Side-chain replacements in a nanobody against methylmalonyl-CoA mutase

The target is a bacterial methylmalonyl-CoA mutase, or one domain of it.

Target sequence: MKGSNRKIKVVVAMPGLDCHDRGIIYLSHVLKEAGMEVVYLGKFNTPEYIVNTAMEEDADVIGLSYLNDHLYMIFFPKVVELLKEKGCSDICVIAGGRIIEEDRPKLLELGITGFFGQSTPTRDMVQHIENRVKRERWKQ

Starting nanobody, numbered sequentially along the chain: QLQLVESGGGLVQAGGSLRLSCTASGSTYIMGWFRQGPGKEREFVAYITVSRGSTYYADSVKGRFTISRDNAKNTLYLQMNSLKSEDTAVYYCAAIYYSGGYKGVWGKGTRVTVSS

The predicted pose of the binder on its target:
């Protein structure tokens, strides 16, 4: 189970009323090409459903996206809060969307581990995920 | 284009209750309530997913408000209990639907005034 051939499993999701899903479709493709397993929840999820799915799937990562407005400051911290409550803080949470610069340090302090976007090199994002999962969750 | 019609707003005393309704002219994927108080930005209240019926509430209303939906009538409800003066706002229904692509739509709003 915890060998060098273990696939990283990522749940990708959008909470709330946001239909701008091109980013998570692209993210899912990139992660699959990198050899990861993707559980694609897509649009219109609650933080609770996202976390419960990640737990049921034994996922290593949750990838969140939200572009519609500033409500990511409600939804993203709630995902992290739920993970803490359920004893699953070792699940890596990455975030993307229309996140303003002022909010990035706040989200990092609240437990978001990294950010993704179309200007972020694909290789850097994949490497970030691999490093965090192996160090934090797999303890390699 | 999908239409959303809100109703049920009015004047109520603090501690009282109101039930808001929002009827959609067709099928939706997710519906929710937002509100805008005097001189404030529009804020999230609650949403419900249509397929699973999963609900999510803003912390300020959790335990006092209940969002629900009647699928047969394409009607969204917000049961508001233990109302406070801070709940005074225009309440807007919002939905995402599909018509050649996913689209968002807002209702015109219904006014709720909570007096002490």
């Amino acid at each position: 189970m915890k060998g060098s051939n273990r696939k990283i499993k990522v749940v990708v999701a959008m909470p709330g009323l946001d239909c701008h899903d091109r980013g998570i479709i692209y993210l899912s493709h990139v992660l699959k090409e990198a050899g990861m397993e993707v559980v694609y929840l897509g649009k219109f999820n609650t933080p609770e459903y996202i976390v419960n799915t990640a737990m049921e799937e034994d996922a290593d990562v949750i990838g969140l996206s939200y572009l519609n407005d500033h409500l990511y400051m409600i939804f993203f911290p709630k995902v992290v809060e739920l993970l803490k409550e359920k004893g699953c803080s070792d699940i890596c949470v990455i975030a993307g969307g229309r996140i303003i610069e002022e909010d990035r340090p706040k989200l990092l302090e609240l437990g978001i581990t990294g950010f993704f976007g179309q200007s972020t090199p694909t290789r850097d994002m994949v490497q970030h995920i691999e490093n965090r999962v192996k160090r934090e969750r797999w303890k390699q | 284009q999908l239409q959303l019609v809100e109703s049920g707003g009015g004047l109520v005393q603090a501690g009282g209750s109101l039930r808001l309704s929002c009827t959609a002219s067709g099928s939706t994927y997710i519906m929710g309530w937002f509100r805008q108080g005097p001189g404030k930005e529009r804020e999230f209240v609650a949403y419900i997913t249509v397929s699973r019926g999963s609900t999510y509430y803003a912390d300020s209303v959790k335990g006092r408000f209940t969002i629900s939906r009647d699928n047969a009538k394409n009607t969204l409800y917000l049961q508001m209990n233990s109302l406070k003066s801070e709940d005074t706002a225009v309440y807007y229904c919002a939905a995402i639907y599909y018509s050649g692509g996913y689209k968002g739509v807002w209702g015109k709003g219904t006014r709720v005034t909570v007096s002490s």

All structures and binding outcomes described here are computed predictions, not measurements.

Design 1. The starting nanobody serves as the reference, the best design so far, and receives Ala94→Phe. Of the two, the reference is the better predicted binder. Ala94, at the base of the CDR3 loop, only grazes target Leu17, whereas the phenylalanine packs against it. Binder Phe44 also gains contact with target Ile74, but binder Ile30 loses target Gly16 and binder Ile96 loses target Leu17. The ring may win its place by displacing useful neighbours, and Ala94 is retained.

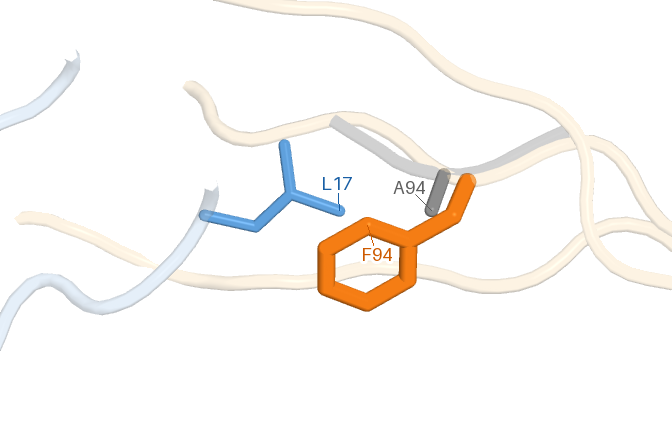
Ala94→Phe beside target Leu17, with the old side chain in gray, the new one in orange and the target in blue. Here and below, any dashes link polar atoms that lie close in one sampled model; the text follows the consensus of the predictions, so the two can differ.

Design 2. Ser54→Ile, in CDR2, gives what is predicted to be a far worse binder. The serine lies at the edge of the interface, just brushing target Thr46. With isoleucine, the nanobody cannot be placed reliably on the target, so there are no new contacts to explain the loss. One possibility is that a side chain branched at its β-carbon crowds the backbone of this loop.

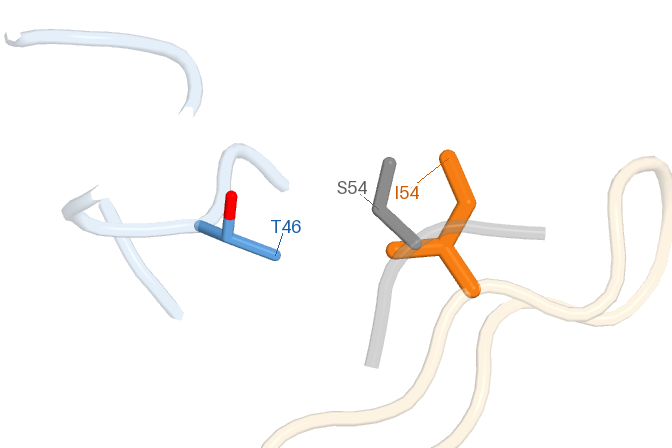
Ser54→Ile, shown with target Thr46.

Design 3. Within the binder, Tyr47→Thr and Tyr56→Met together greatly decrease the predicted affinity for the target. In the reference, Tyr47, at the start of CDR2, hydrogen-bonds to the backbone of target Gly16 and Asn45 and lies against Leu17, Thr46 and Phe75. Binder Tyr56, across the same hairpin, covers target Thr46, Pro47, Glu48, Phe75 and Lys78. The variant has no dependable binding mode. Losing both rings probably removes much of this packing, although their effects cannot be separated here.

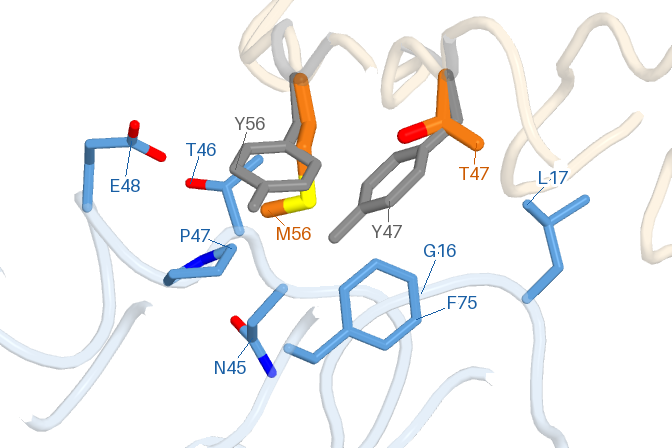
Tyr47→Thr and Tyr56→Met laid onto the reference pose, near target Gly16, Leu17, Asn45, Pro47 and Phe75.

Design 4. Following Tyr47→Trp and Thr49→Ala, the complex is predicted to be much less stable. Binder Thr49, in CDR2, makes only glancing contact with target Phe44, while binder Tyr47 is closely engaged with the target's loops. Tryptophan remains aromatic, but it is larger and cannot put a hydrogen-bonding group where the tyrosine hydroxyl sits. This may be why no convincing complex emerges, though the alanine could also contribute.

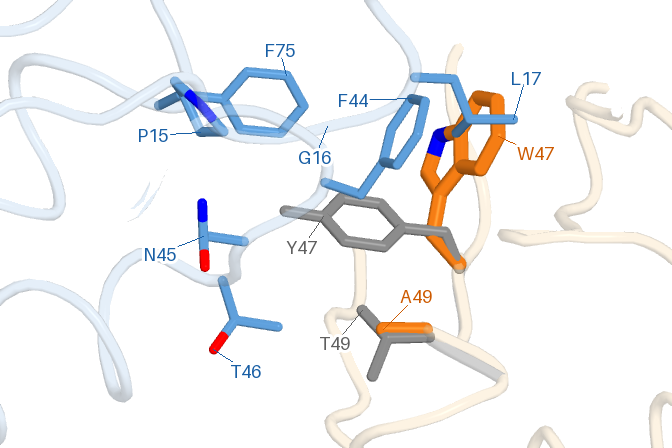
Tyr47→Trp and Thr49→Ala laid onto the reference pose, near target Gly16, Leu17, Phe44 and Asn45.

Design 5. In the predictions, Tyr47→Met appears to compromise binding severely. This replacement isolates position 47, and it is enough to leave the nanobody without a well-defined position on the target. Methionine could offer a nonpolar surface to target Leu17 and Phe75, but it has neither a flat ring nor a hydroxyl for the backbone of target Gly16 and Asn45. Hydrophobic character alone thus seems insufficient at this site.

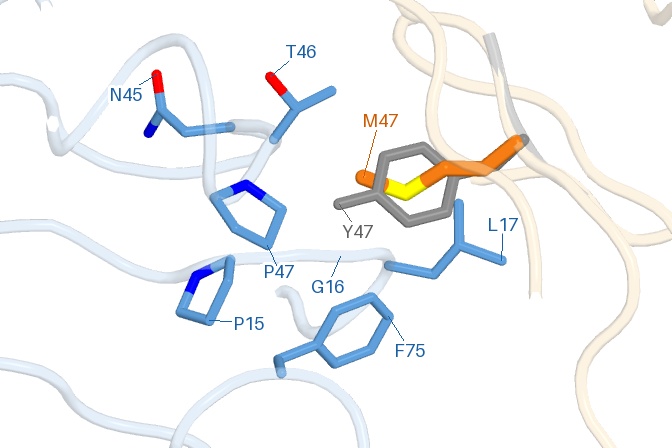
Tyr47→Met among target Gly16, Leu17, Asn45, Thr46 and Phe75.

Design 6. A variant carrying Arg52→Tyr and Ile96→Trp is compared with the reference, and its predicted binding is judged far worse. Arg52, in CDR2, originally rests against target Tyr49 and hydrogen-bonds to it, while Ile96, in CDR3, meets target Leu17 and Phe44. The variant's placement is too uncertain to reveal new contacts. Tryptophan may be too bulky for the space that isoleucine fills, or tyrosine may be a poor substitute for the flexible arginine.

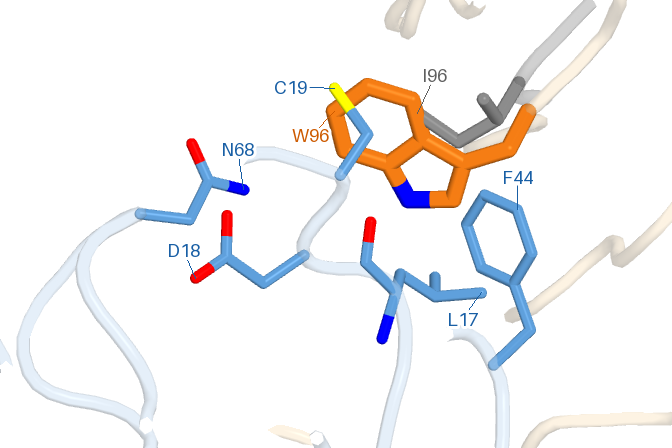
Ile96→Trp, shown with target Leu17, Asp18, Cys19, Phe44 and Asn68.

Design 7. Ile30→Pro in CDR1 is combined with Tyr102→Leu in CDR3. Between this variant and the reference, the predictions favor the reference. Proline keeps the isoleucine's contacts with target Leu17 and Phe44 but not Gly16, and leucine reaches target Cys19, Lys43 and Phe44 as the tyrosine does. Elsewhere, binder Phe44 gains target Ile74, and binder Arg52 loses its hydrogen bond to target Tyr49. The cost could lie in that bond, in proline's constrained backbone or in the missing aromatic ring.

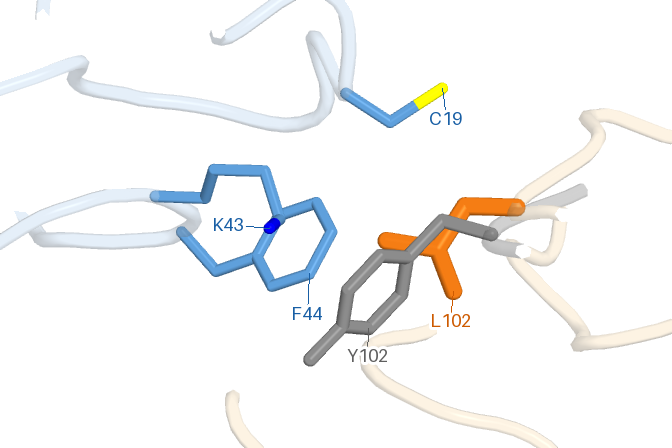
Tyr102→Leu beside target Cys19, Lys43 and Phe44.

Design 8. Thr49→Trp with Tyr102→His is expected to make a much poorer binder. The first replacement puts a large ring where threonine just reaches target Phe44. The second puts a smaller, more polar ring where tyrosine covers target Cys19, Lys43 and Phe44. No trustworthy arrangement of the complex is found, so crowding at position 49 and weaker packing at position 102 both remain conjectures. The starting nanobody is still the reference.

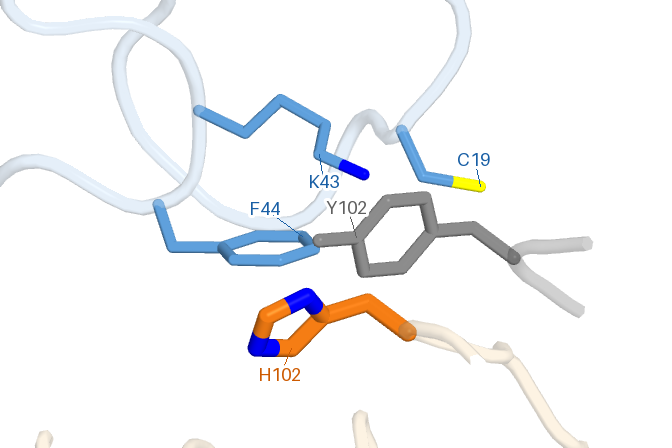
Tyr102→His beside target Cys19, Lys43 and Phe44.

Design 9. Within CDR1, Tyr29→Glu and Ile30→Val together increase the predicted affinity for the target. Glutamate lies against target Phe44 as the tyrosine does, and valine keeps target Leu17 and Phe44 while giving up Gly16. No new contact accounts for the gain, and neither replacement can be credited alone. The result does suggest that position 29 can do without a ring and that position 30 accepts a slightly smaller branched side chain. This design becomes the reference, and both replacements are carried forward.

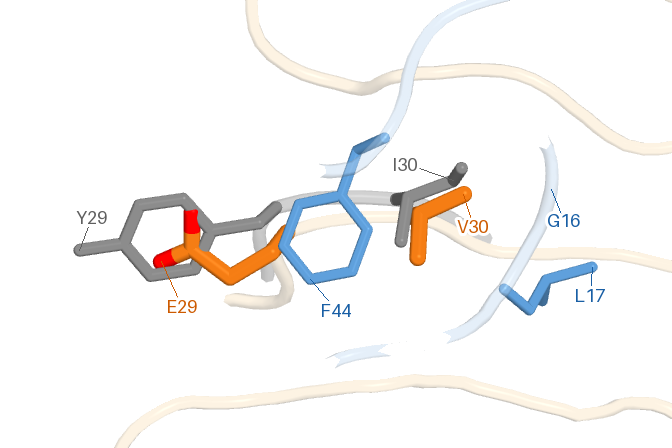
Tyr29→Glu and Ile30→Val, shown with target Gly16, Leu17 and Phe44.

Design 10. After Val30→Ala and Ser54→Phe, the modelled complex is less stable than that of the new reference. Alanine still touches target Phe44 but no longer reaches Leu17. Phenylalanine, meanwhile, turns the serine's marginal contact into packing against target Thr46 and Tyr49. A plausible reading is that added contact at the edge fails to repay the loss at target Leu17, although the ring may carry a cost of its own. Neither replacement is kept.

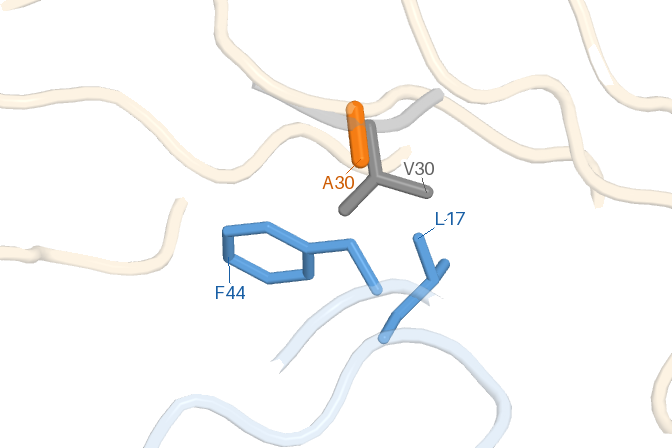
Val30→Ala beside target Leu17 and Phe44.

Design 11. By computation, Tyr47→His appears to weaken binding greatly. Histidine is aromatic and can form hydrogen bonds, yet the variant settles into no reliable position. Its shorter side chain probably cannot reach the backbone of target Gly16 and Asn45 while also filling the space beside Leu17, Thr46 and Phe75. Taken with the threonine, tryptophan and methionine variants, this points to a need for tyrosine's particular combination of length, ring and hydroxyl.

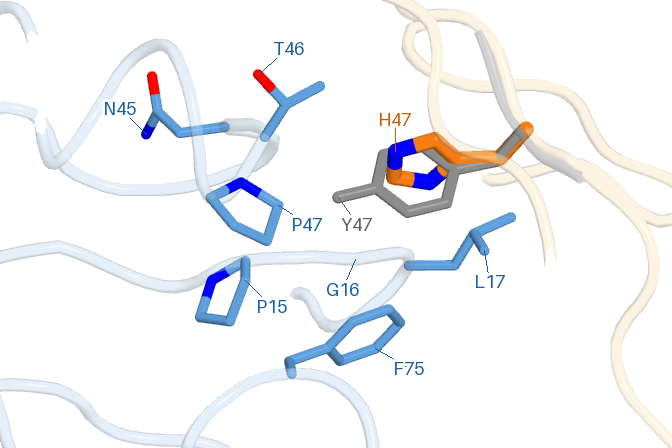
Tyr47→His laid onto the reference pose, among target Gly16, Leu17, Asn45, Thr46 and Phe75.

Design 12. Set against the reference, a variant with Met31→Glu and Tyr56→Arg is judged far worse in predicted binding. Met31, at the end of CDR1, scarcely meets target Leu17, while binder Tyr56 rests on target Pro47, Phe75 and Lys78. Both replacements introduce charge, and the resulting complex is too uncertain to inspect. Arginine might be repelled by target Lys78, and glutamate might disturb the nanobody itself, since this position usually points into the core of the fold.

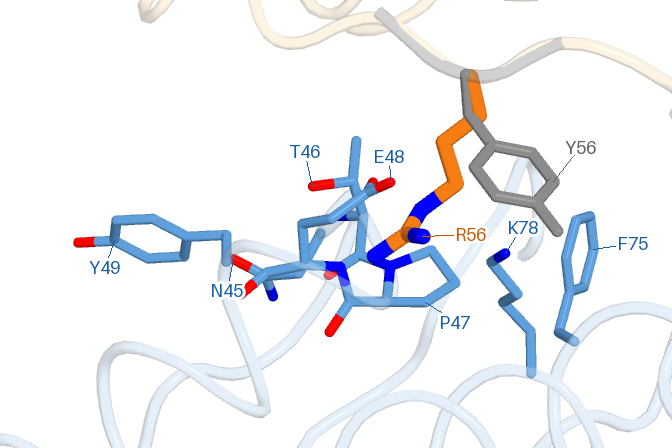
Tyr56→Arg laid onto the reference pose, near target Pro47, Glu48, Phe75 and Lys78.

Design 13. Ala94→Ile is paired with Tyr102→Glu. Of the variant and the reference, the stronger predicted binder is the reference. Isoleucine, like alanine, only skims target Leu17. Glutamate preserves contact with target Cys19, Lys43 and Phe44 and adds a salt bridge to Lys43. A new charge pair therefore need not improve a design. It may fail to offset the lost ring and the cost of stripping water from a carboxylate, or the extra bulk at position 94 may be responsible.

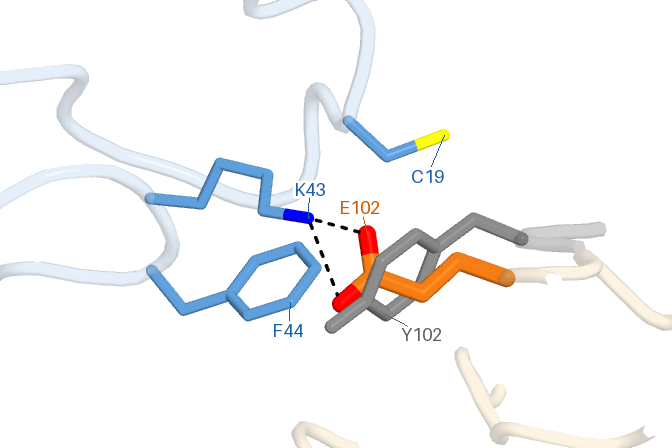
Tyr102→Glu beside target Cys19, Lys43 and Phe44.

Design 14. Val30→Ala with Tyr97→Trp yields a design expected to bind far less well. Alanine again loses target Leu17 and retains only target Phe44. Position 97, in CDR3, makes no lasting contact with the target as either tyrosine or tryptophan. The contacts do not explain why the loss is larger than in design 10, although an indirect effect of tryptophan on the shape of the loop is possible.

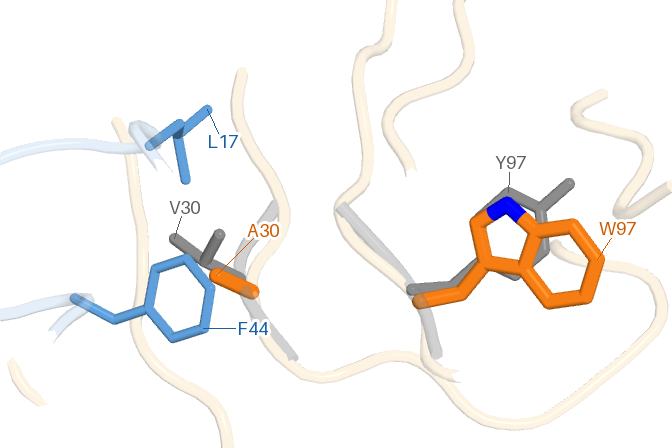
Val30→Ala and Tyr97→Trp, shown with target Leu17 and Phe44.

Design 15. In the binder, Val30→Ala and Ile96→Val together sharply lower the computed affinity. Valine at position 96 keeps target Leu17 and Phe44 and even adds Cys19, but alanine at position 30 once more falls short of target Leu17. Both replacements remove carbon from the same hydrophobic patch, which probably loosens its packing. Every design containing Ala30 fares worse than the reference, a suggestive pattern even though none tests it alone.

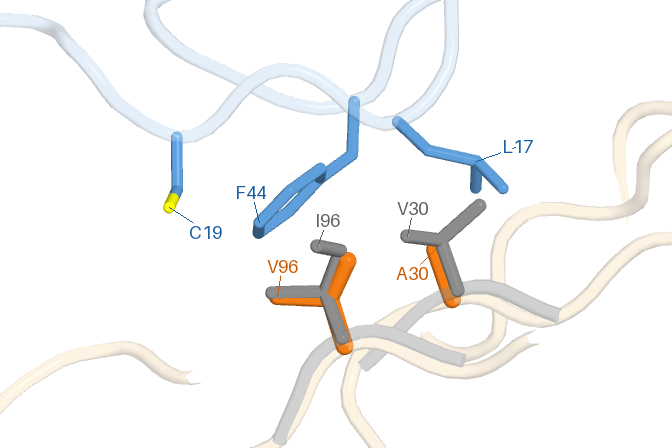
Val30→Ala and Ile96→Val, shown with target Leu17, Cys19 and Phe44.

Design 16. Following Ser54→Leu, the complex is predicted to be more stable. Where serine hardly reaches target Thr46, leucine packs against both Thr46 and Tyr49, and nearby binder Arg52 gains a hydrogen bond to target Asn45. The improvement belongs to this single replacement, which is kept. Leucine branches one carbon farther from the backbone than the isoleucine of design 2, so shape may matter more here than hydrophobicity alone, although the two are tested with different CDR1 sequences.

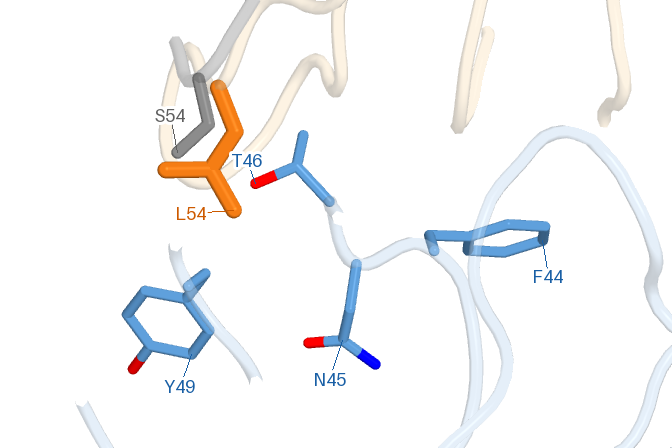
Ser54→Leu, shown with target Phe44, Asn45, Thr46 and Tyr49.

The best design overall is design 16, which carries Tyr29→Glu, Ile30→Val and Ser54→Leu. It is predicted to bind far better than the starting nanobody, and its interface is modelled with confidence.

Final sequence: QLQLVESGGGLVQAGGSLRLSCTASGSTEVMGWFRQGPGKEREFVAYITVSRGLTYYADSVKGRFTISRDNAKNTLYLQMNSLKSEDTAVYYCAAIYYSGGYKGVWGKGTRVTVSS

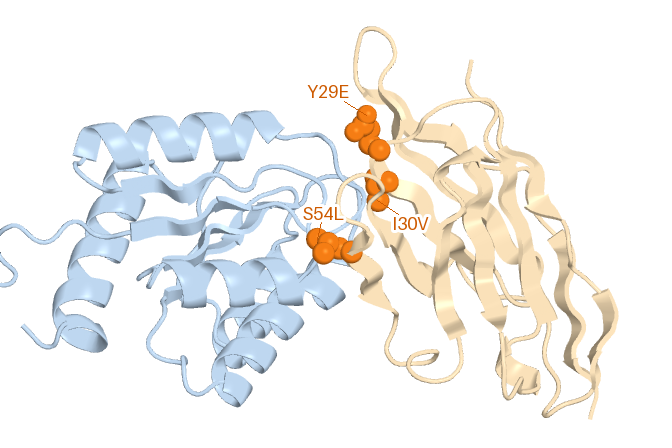
The whole final complex, with the target in pale blue, the binder in pale orange and the side chains of Glu29, Val30 and Leu54 as orange spheres.

Against this target, the predictions favor a binder that fits closely around the loops bearing target Leu17 and Phe44 and extends onto the neighbouring helices. The clearest preference is for tyrosine at binder position 47, where it combines packing with hydrogen bonds to the target backbone. Medium-sized branched side chains, as in binder Val30 and Ile96, suit target Leu17 and Phe44, and glutamate is accommodated at position 29 alongside Val30. Leucine is favored at position 54, where it joins binder Arg52 against target Tyr49.

Binder Tyr56 and Tyr102 also appear worth keeping, although, as with Arg52 and Ile96, the evidence comes only from paired replacements. The binder's framework residues Phe34 and Phe44, which are never varied, complete the nonpolar contact with target Leu17, Leu71, Ile74 and Phe75.

The predictions disfavor replacing Tyr47, placing isoleucine at position 54 and placing phenylalanine at position 94. With less certainty, they also disfavor alanine at position 30, tryptophan at positions 49, 96 or 97, and the charges tried at positions 31, 56 and 102.